User: The target is a phage protein from Peptostreptococcus, possibly a single domain of it, and the binder is an antibody Fv. What is the site like?

Target sequence: MAKKNVEKKENEAVQERVEELYDKQDFIDNAKELGYERYIVVGALFDCDKDRLSKKELDNLVNKFLRK

Starting Fv: VH: EVQLQESGPSLVKPSQTLSLTCSVTGDSITSGIWNWIRKFPGNKLEYMGYIYSERDIAYNPSLESRISITRDTSKNQYYLQLNSVTTEDTATYFCARLPLGGKTDYWGQGTTLTVSS VL: QAVVTQESALTTSPGETVTLTCRSSTGAVSRRFNANWVQEKPDHLFTGLIGGTSNRVPGVPARFSGSLIGDKAALTITGAQTEDEAIYFCALLYDDVFVFGGGTKLTVL

Co-folded model of the target and the binder:
């Protein structure tokens, strides 16, 4: 049997139809990778009551924060 | 009503470390982004950095080798440390919460530091 | 490091509309720069006016508004009053750090 690398990427592909939820701090920690300033992510999450969000929810909050 | 008050020495010698305290009353420092800003003679403002949490601190790159911002949530205080000061660090130092979302801003009165031999 | 540029001084009269501008050396100012406007009165009395480009700080008079005009952030005072005589600073966000402009001294005669 051919040698295989088991990668986290393969497991994540199984979940393509389920929105992943992340903590607020996960978004703050990864703001630059998401294309945002960390300060902006903190601001966007400031008034949010939810403890966990999808990426789409974060993107909507950032757009709302920036367009205010 | 939220109030910020800077405290620390008014005179420091070159090569020493400046240490300032910002005491916050009327709101928790766990609720917001807390800043240090200084104003030089000649009216130029410099943003020094902020603390949001122990994981989320940012520094002006021009100061990054010398600056530290920390907090003590039990005292509701946050701190500025600036190492290896020179006469060019002579300024009035402000702690401040800048506008973020729907919150209002607050500024301390400022504390003047002179660096002189 | 980026340079933020403001008019050094402007003069207006009570009741007039005046606009202060804030330019980035790196290019056009967008909402991602999170422009902040602060007012300084004697001695070292700082008051925030605008955050996030256009969001008026609670308690700030409605005559103050923030916007983007062309490539710059702008603070407009509609119907200036004598108590608006002050120095106005803008700050723009670069890589998690604000950079202040040199300030505009507004005189109201």
């Amino acid at each position: 049997m051919a040698k295989k690398n088991v990668e986290k990427k393969e497991n994540e592909a199984v979940q393509e139809r389920v929105e992943e939820l992340y903590d607020k701090q996960d978004f703050i920690d990864n703001a630059k990778e998401l294309g945002y300033e960390r300060y902006i992510v903190v601001g966007a999450l400031f008034d949010c009551d939810k403890d966990r969000l999808s990426k789409k929810e974060l993107d909507n909050l950032v757009n709302k924060f920036l367009r205010k | 009503e939220v109030q910020l008050q800077e405290s620390g020495p008014s005179l420091v010698k070159p090569s020493q470390t400046l240490s300032l305290t910002c005491s916050v009353t009327g709101d928790s420092i766990t609720s917001g982004i807390w800043n240090w800003i200084r104003k030089f003679p000649g009216n130029k403002l410099e943003y020094m950095g902020y603390i949001y949490s122990e994981r989320d601190i940012a520094y002006n790159p021009s100061l990054e080798s010398r600056i530290s911002i920390t907090r003590d949530t039990s005292k509701n205080q946050y701190y500025l440390q600036l190492n290896s000061v020179t006469t060019e660090d002579t300024a009035t130092y402000f702690c401040a919460r800048l506008p973020l979302g729907g919150k209002t801003d607050y500024w301390g009165q400022g504390t003047t530091l002179t660096v002189s031999s | 490091q980026a340079v933020v540029t403001q008019e050094s001084a402007l003069t207006t009269s009570p009741g007039e509309t005046v606009t202060l501008t804030c330019r980035s050396s790196t290019g056009a100012v967008s909402r991602r720069f999170n422009a902040n406007w602060v007012q300084e009165k004697p001695d070292h009395l700082f008051t925030g006016l605008i955050g996030g480009t256009s969001n008026r700080v609670p308690g700030v008079p409605a005559r103050f508004s923030g916007s983007l005009i062309g490539d710059k952030a702008a603070l407009t005072i509609t119907g200036a009053q004598t108590e608006d005589e002050a120095i106005y600073f803008c700050a723009l966000l670069y890589d998690d750090v604000f950079v202040f402009g040199g300030g505009t001294k507004l005189t109201v005669l």

Advisor: The site is mostly helical. Target I28, Y39, I40, V42 and F46 offer hydrophobic surface, accompanied by polar Q25 and charged D29, E37, R38 and D47. Numbering is sequential along each chain and follows no antibody scheme. Every structure and outcome here is a computed prediction, with nothing measured in a lab.

User: What does light-chain R32K do?

Advisor: It is predicted to be neutral. In CDR-L1, the arginine hydrogen-bonds to the backbone of target G35, whereas lysine only grazes target I40 and L66. That bond appears dispensable, and the starting design remains the current lead.

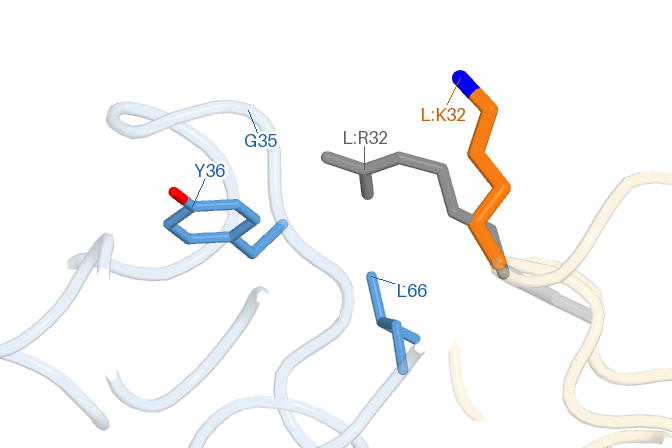
Light-chain R32K, with the old side chain in gray, the new one in orange, and target G35, Y36 and L66 in blue. Throughout, dashed lines are the polar contacts of just the one model drawn; the description keeps to bonds found in a majority of the models.

User: And light-chain D95N?

Advisor: Predicted affinity is about the same, so the edit is not kept. This CDR-L3 aspartate forms a salt bridge with target K32 but lies near negatively charged target E37. Asparagine retains the backbone hydrogen bond to E37 and removes both attraction and repulsion, which may cancel out.

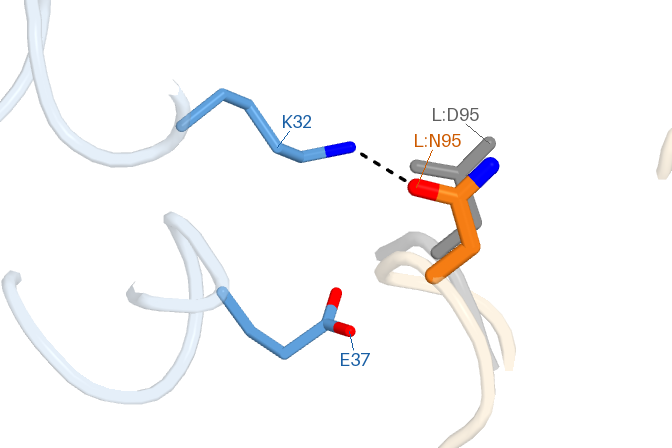
Light-chain D95N beside target K32 and E37.

User: How does heavy-chain S53N/K103H fare?

Advisor: Predicted binding is stronger, and this candidate becomes the current lead. In CDR-H2, S53 has no stable target contact, while the longer N53 hydrogen-bonds to target Q25. In CDR-H3, H103 rests against target F46 as the lysine does, and adds a hydrogen bond to target D47.

Elsewhere, light-chain D96 gains a salt bridge with target K32, while hydrogen bonds disappear between heavy-chain Y50 and target R38, and between light-chain R32 and target G35. The new polar contacts plausibly outweigh the losses, but neither edit can be credited alone.

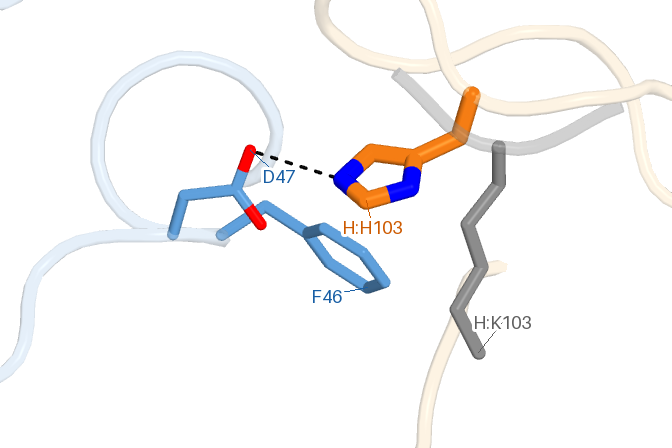
Heavy-chain K103H with target F46 and D47.

User: What about light-chain A35V?

Advisor: Predicted binding is essentially unchanged, and the current lead stands. Neither side chain at this CDR-L1 position steadily touches the target, and the extra bulk seems tolerated.

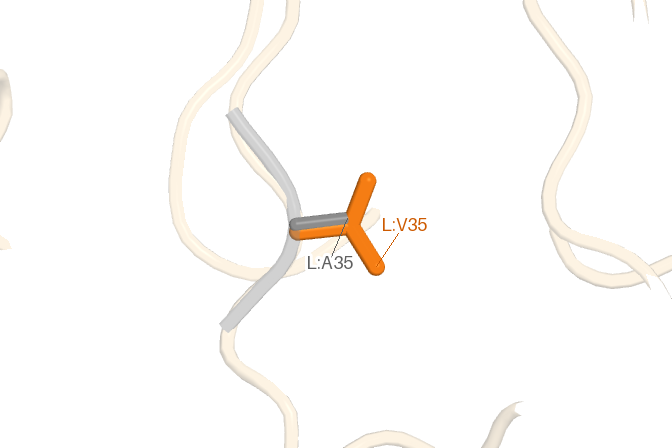
Light-chain A35V, with no target residue near enough to draw.

User: What happens with heavy-chain N35P?

Advisor: Predicted affinity is lower, so N35 stays. Neither residue makes a consistent target contact from this CDR-H1 position, and heavy-chain L98 even gains contact with target Y39, so the contacts do not explain the drop. Proline restricts the backbone and lacks an amide hydrogen, which might disturb the structure supporting the loop.

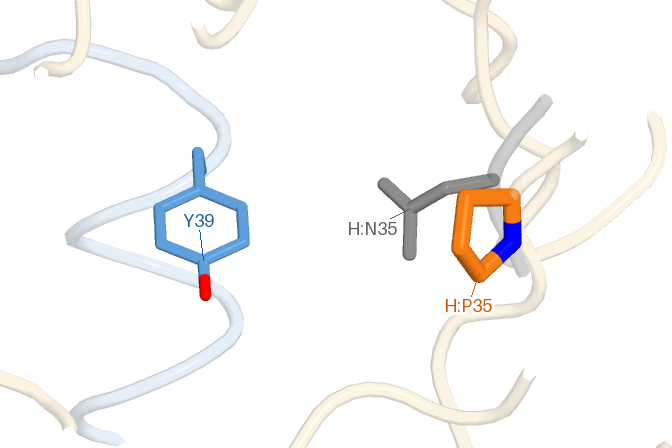
Heavy-chain N35P with target Y39.

User: And light-chain R32N?

Advisor: This edit is predicted to be neutral and is set aside. In the current lead, the arginine merely brushes target I40 and L66, and asparagine does likewise. Neither length nor positive charge seems important here.

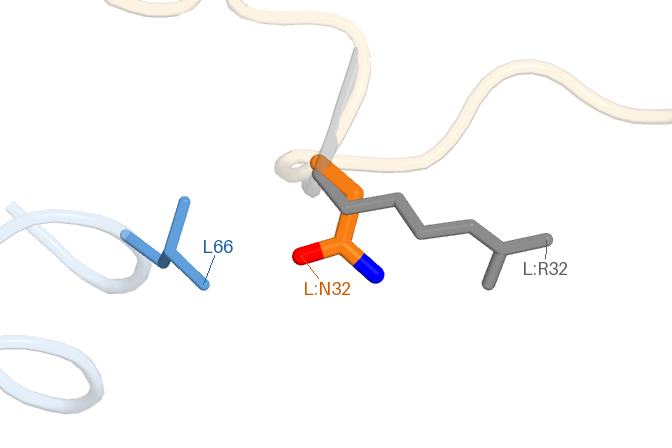
Light-chain R32N near target L66.

User: What does heavy-chain Y52E do?

Advisor: Predicted binding is far weaker, so the tyrosine stays. Its ring in CDR-H2 lies against target I28 and V42, and a charged glutamate probably suits that hydrophobic patch poorly. The candidate cannot be placed reliably on the target, leaving its new contacts unknown.

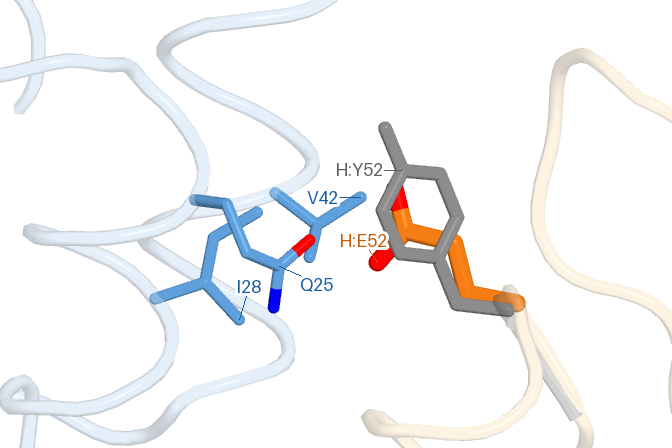
Heavy-chain Y52E laid onto the earlier design's pose, with target Q25, I28 and V42.

User: How about heavy-chain Y52R?

Advisor: It is predicted to be strongly deleterious and is dropped. Arginine also removes the ring that meets target I28 and V42, and no dependable binding geometry emerges. Since both charges fare badly, the likely problem is replacing an aromatic surface with a charged, flexible side chain.

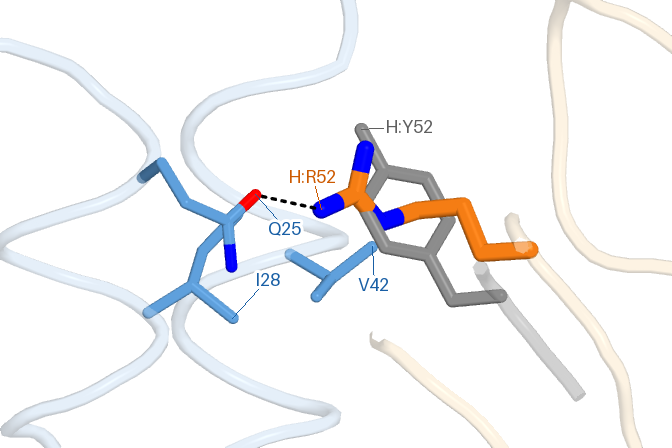
Heavy-chain Y52R with target Q25, I28 and V42.

User: What comes of light-chain L93W?

Advisor: Predicted affinity is much lower, and leucine is retained. This CDR-L3 residue nestles against target E37, Y39 and I40. Tryptophan may be too large for that space, although the modelled complex is too uncertain to establish a clash.

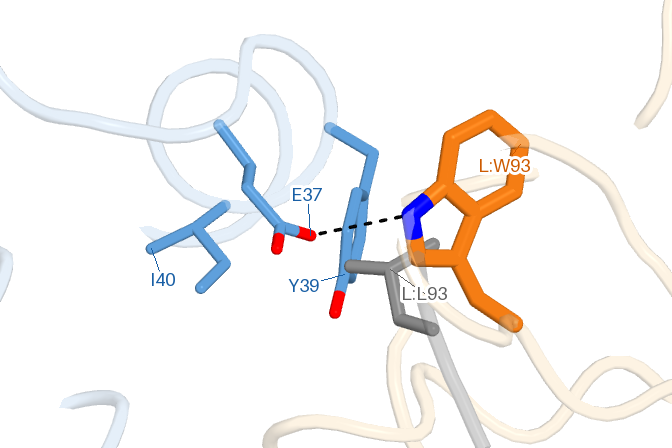
Light-chain L93W alongside target E37, Y39 and I40.

User: And heavy-chain Y50H/Y52R?

Advisor: The pair makes predicted binding far weaker, and neither edit is kept. In the current lead's CDR-H2, Y50 contacts target Y39, while Y52 covers target I28 and V42. The replacements have no trustworthy placement. Y52R alone already causes a large predicted loss, so the effect of Y50H is unresolved.

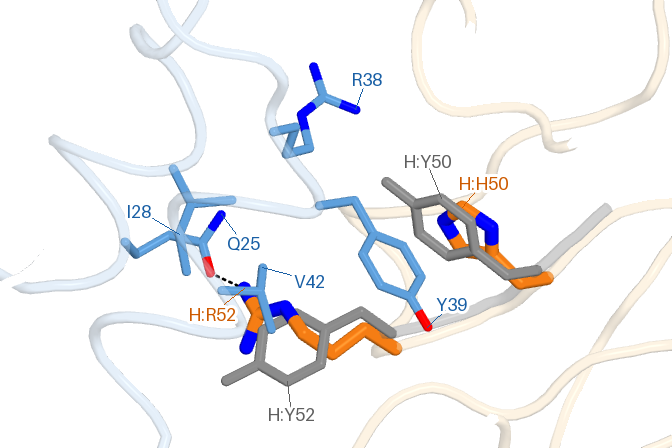
Heavy-chain Y50H/Y52R with target I28, R38, Y39 and V42.

User: What about heavy-chain A58S?

Advisor: The edit is predicted to be beneficial, and it joins heavy-chain S53N/K103H in the current lead. Alanine and serine both make only glancing contact with target R38 from CDR-H2. Serine adds a small polar hydroxyl, but the contacts do not account for the gain.

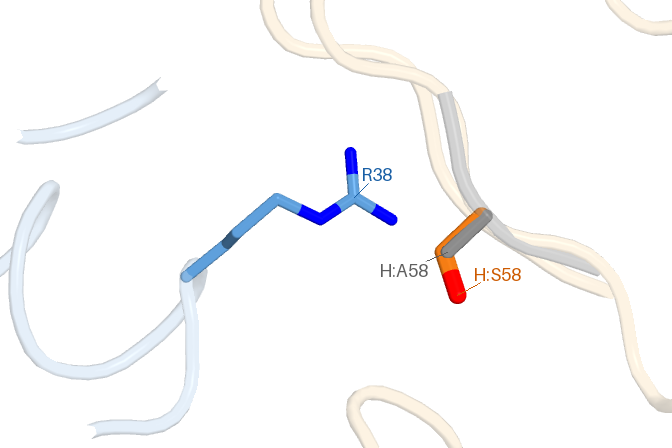
Heavy-chain A58S near target R38.

User: How does heavy-chain Y52E fare on this background?

Advisor: Predicted affinity is again far lower, and the current lead holds. Tyrosine still sits against target I28 and V42, whereas the glutamate candidate has no reliable arrangement. Heavy-chain S58 apparently cannot compensate for losing the ring.

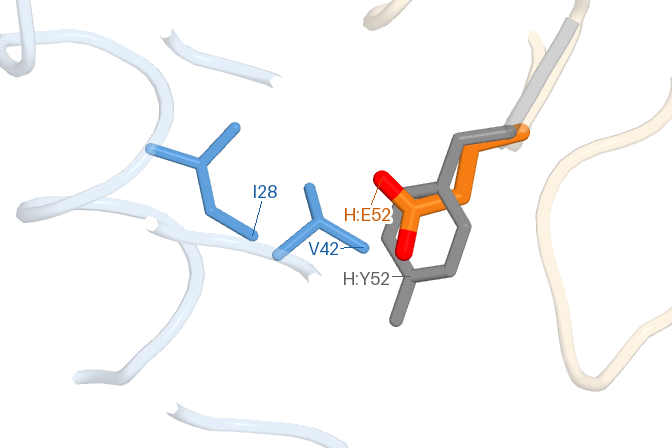
Heavy-chain Y52E laid onto the earlier design's pose, with target I28 and V42.

User: What does light-chain N34V do?

Advisor: Predicted binding is comparable, so the edit is not carried forward. Both residues touch target I40 from CDR-L1, and offering that isoleucine a hydrophobic partner brings no evident advantage.

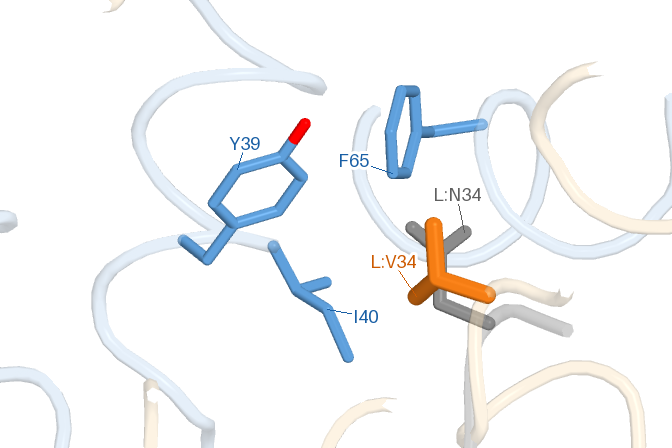
Light-chain N34V with target Y39, I40 and F65.

User: And light-chain D95N on the current lead?

Advisor: Once more it is predicted to be neutral, and aspartate stays. The backbone hydrogen bond to target E37 survives, while relief from that residue's negative charge may again offset the lost salt bridge with target K32.

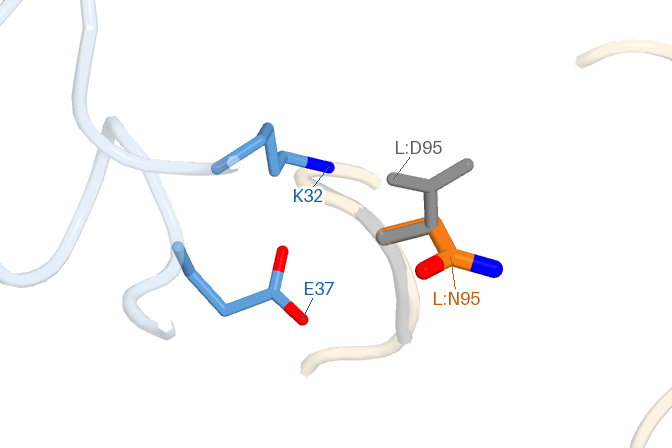
Light-chain D95N with target K32 and E37.

User: What happens with heavy-chain D56T?

Advisor: Predicted affinity is higher, making this candidate the current lead. The CDR-H2 aspartate forms a salt bridge with target R38 but sits close to the like-charged target D29. Threonine preserves the hydrogen bond to target Q25 and the contact with target I28, and leans against R38 without the salt bridge. Light-chain D96 also loses some packing against target E37. Removing repulsion from D29 while retaining a hydrogen-bonding group plausibly outweighs these losses.

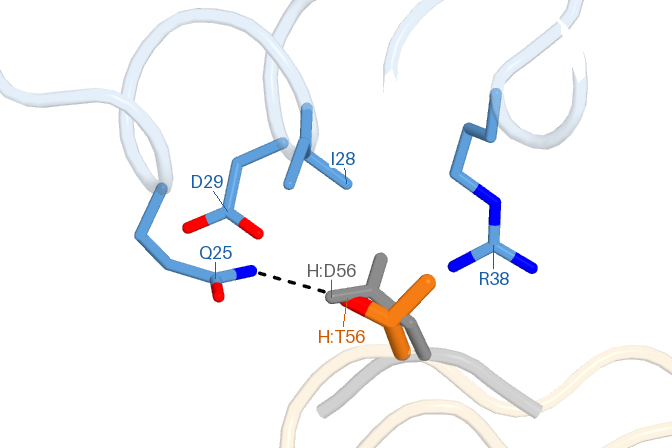
Heavy-chain D56T with target Q25, I28, D29 and R38.

User: Which design is best overall?

Advisor: It is the one carrying heavy-chain S53N/D56T/A58S/K103H, with the light chain unchanged. Its predicted binding is far stronger than the starting design's, and its interface is modelled with confidence.

Final Fv: VH: EVQLQESGPSLVKPSQTLSLTCSVTGDSITSGIWNWIRKFPGNKLEYMGYIYNERTISYNPSLESRISITRDTSKNQYYLQLNSVTTEDTATYFCARLPLGGHTDYWGQGTTLTVSS VL: QAVVTQESALTTSPGETVTLTCRSSTGAVSRRFNANWVQEKPDHLFTGLIGGTSNRVPGVPARFSGSLIGDKAALTITGAQTEDEAIYFCALLYDDVFVFGGGTKLTVL

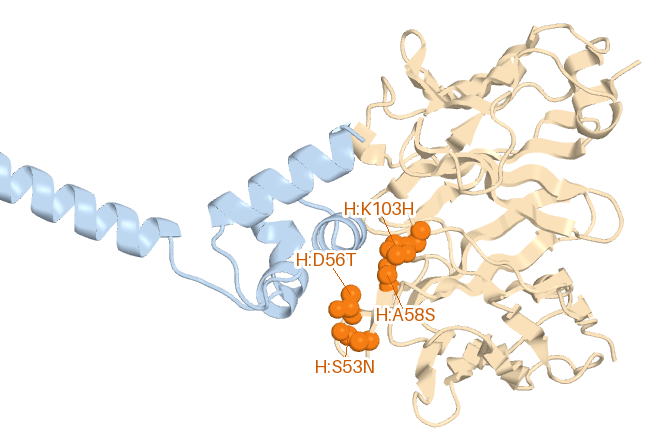
The whole final complex, with the target in pale blue, the binder in pale orange and heavy-chain S53N/D56T/A58S/K103H as orange spheres.

User: What does this target want from a binder?

Advisor: The predictions favor a well-fitted hydrophobic center, especially aromatic heavy-chain Y52 against target I28 and V42, and medium-sized light-chain L93 against target Y39 and I40. Heavy-chain I33, Y50 and L100 and light-chain F98 also surround target Y39, though no candidate isolates their contributions.

Around that center, they favor hydrogen-bonding side chains: uncharged heavy-chain T56 near target Q25 and D29, and heavy-chain N53 and H103, assessed only together, facing target Q25 and D47. Heavy-chain S58 is preferred for unclear reasons. Salt bridges persist from heavy-chain R55 to target D29 and from light-chain D96 to target R38, and light-chain R31 hydrogen-bonds to the target's C-terminal backbone, but these positions are untested.

The edits at light-chain 32, 34, 35 and 95 make little predicted difference. The predictions argue against charged replacements at heavy-chain 52, bulky tryptophan at light-chain 93 and proline at heavy-chain 35.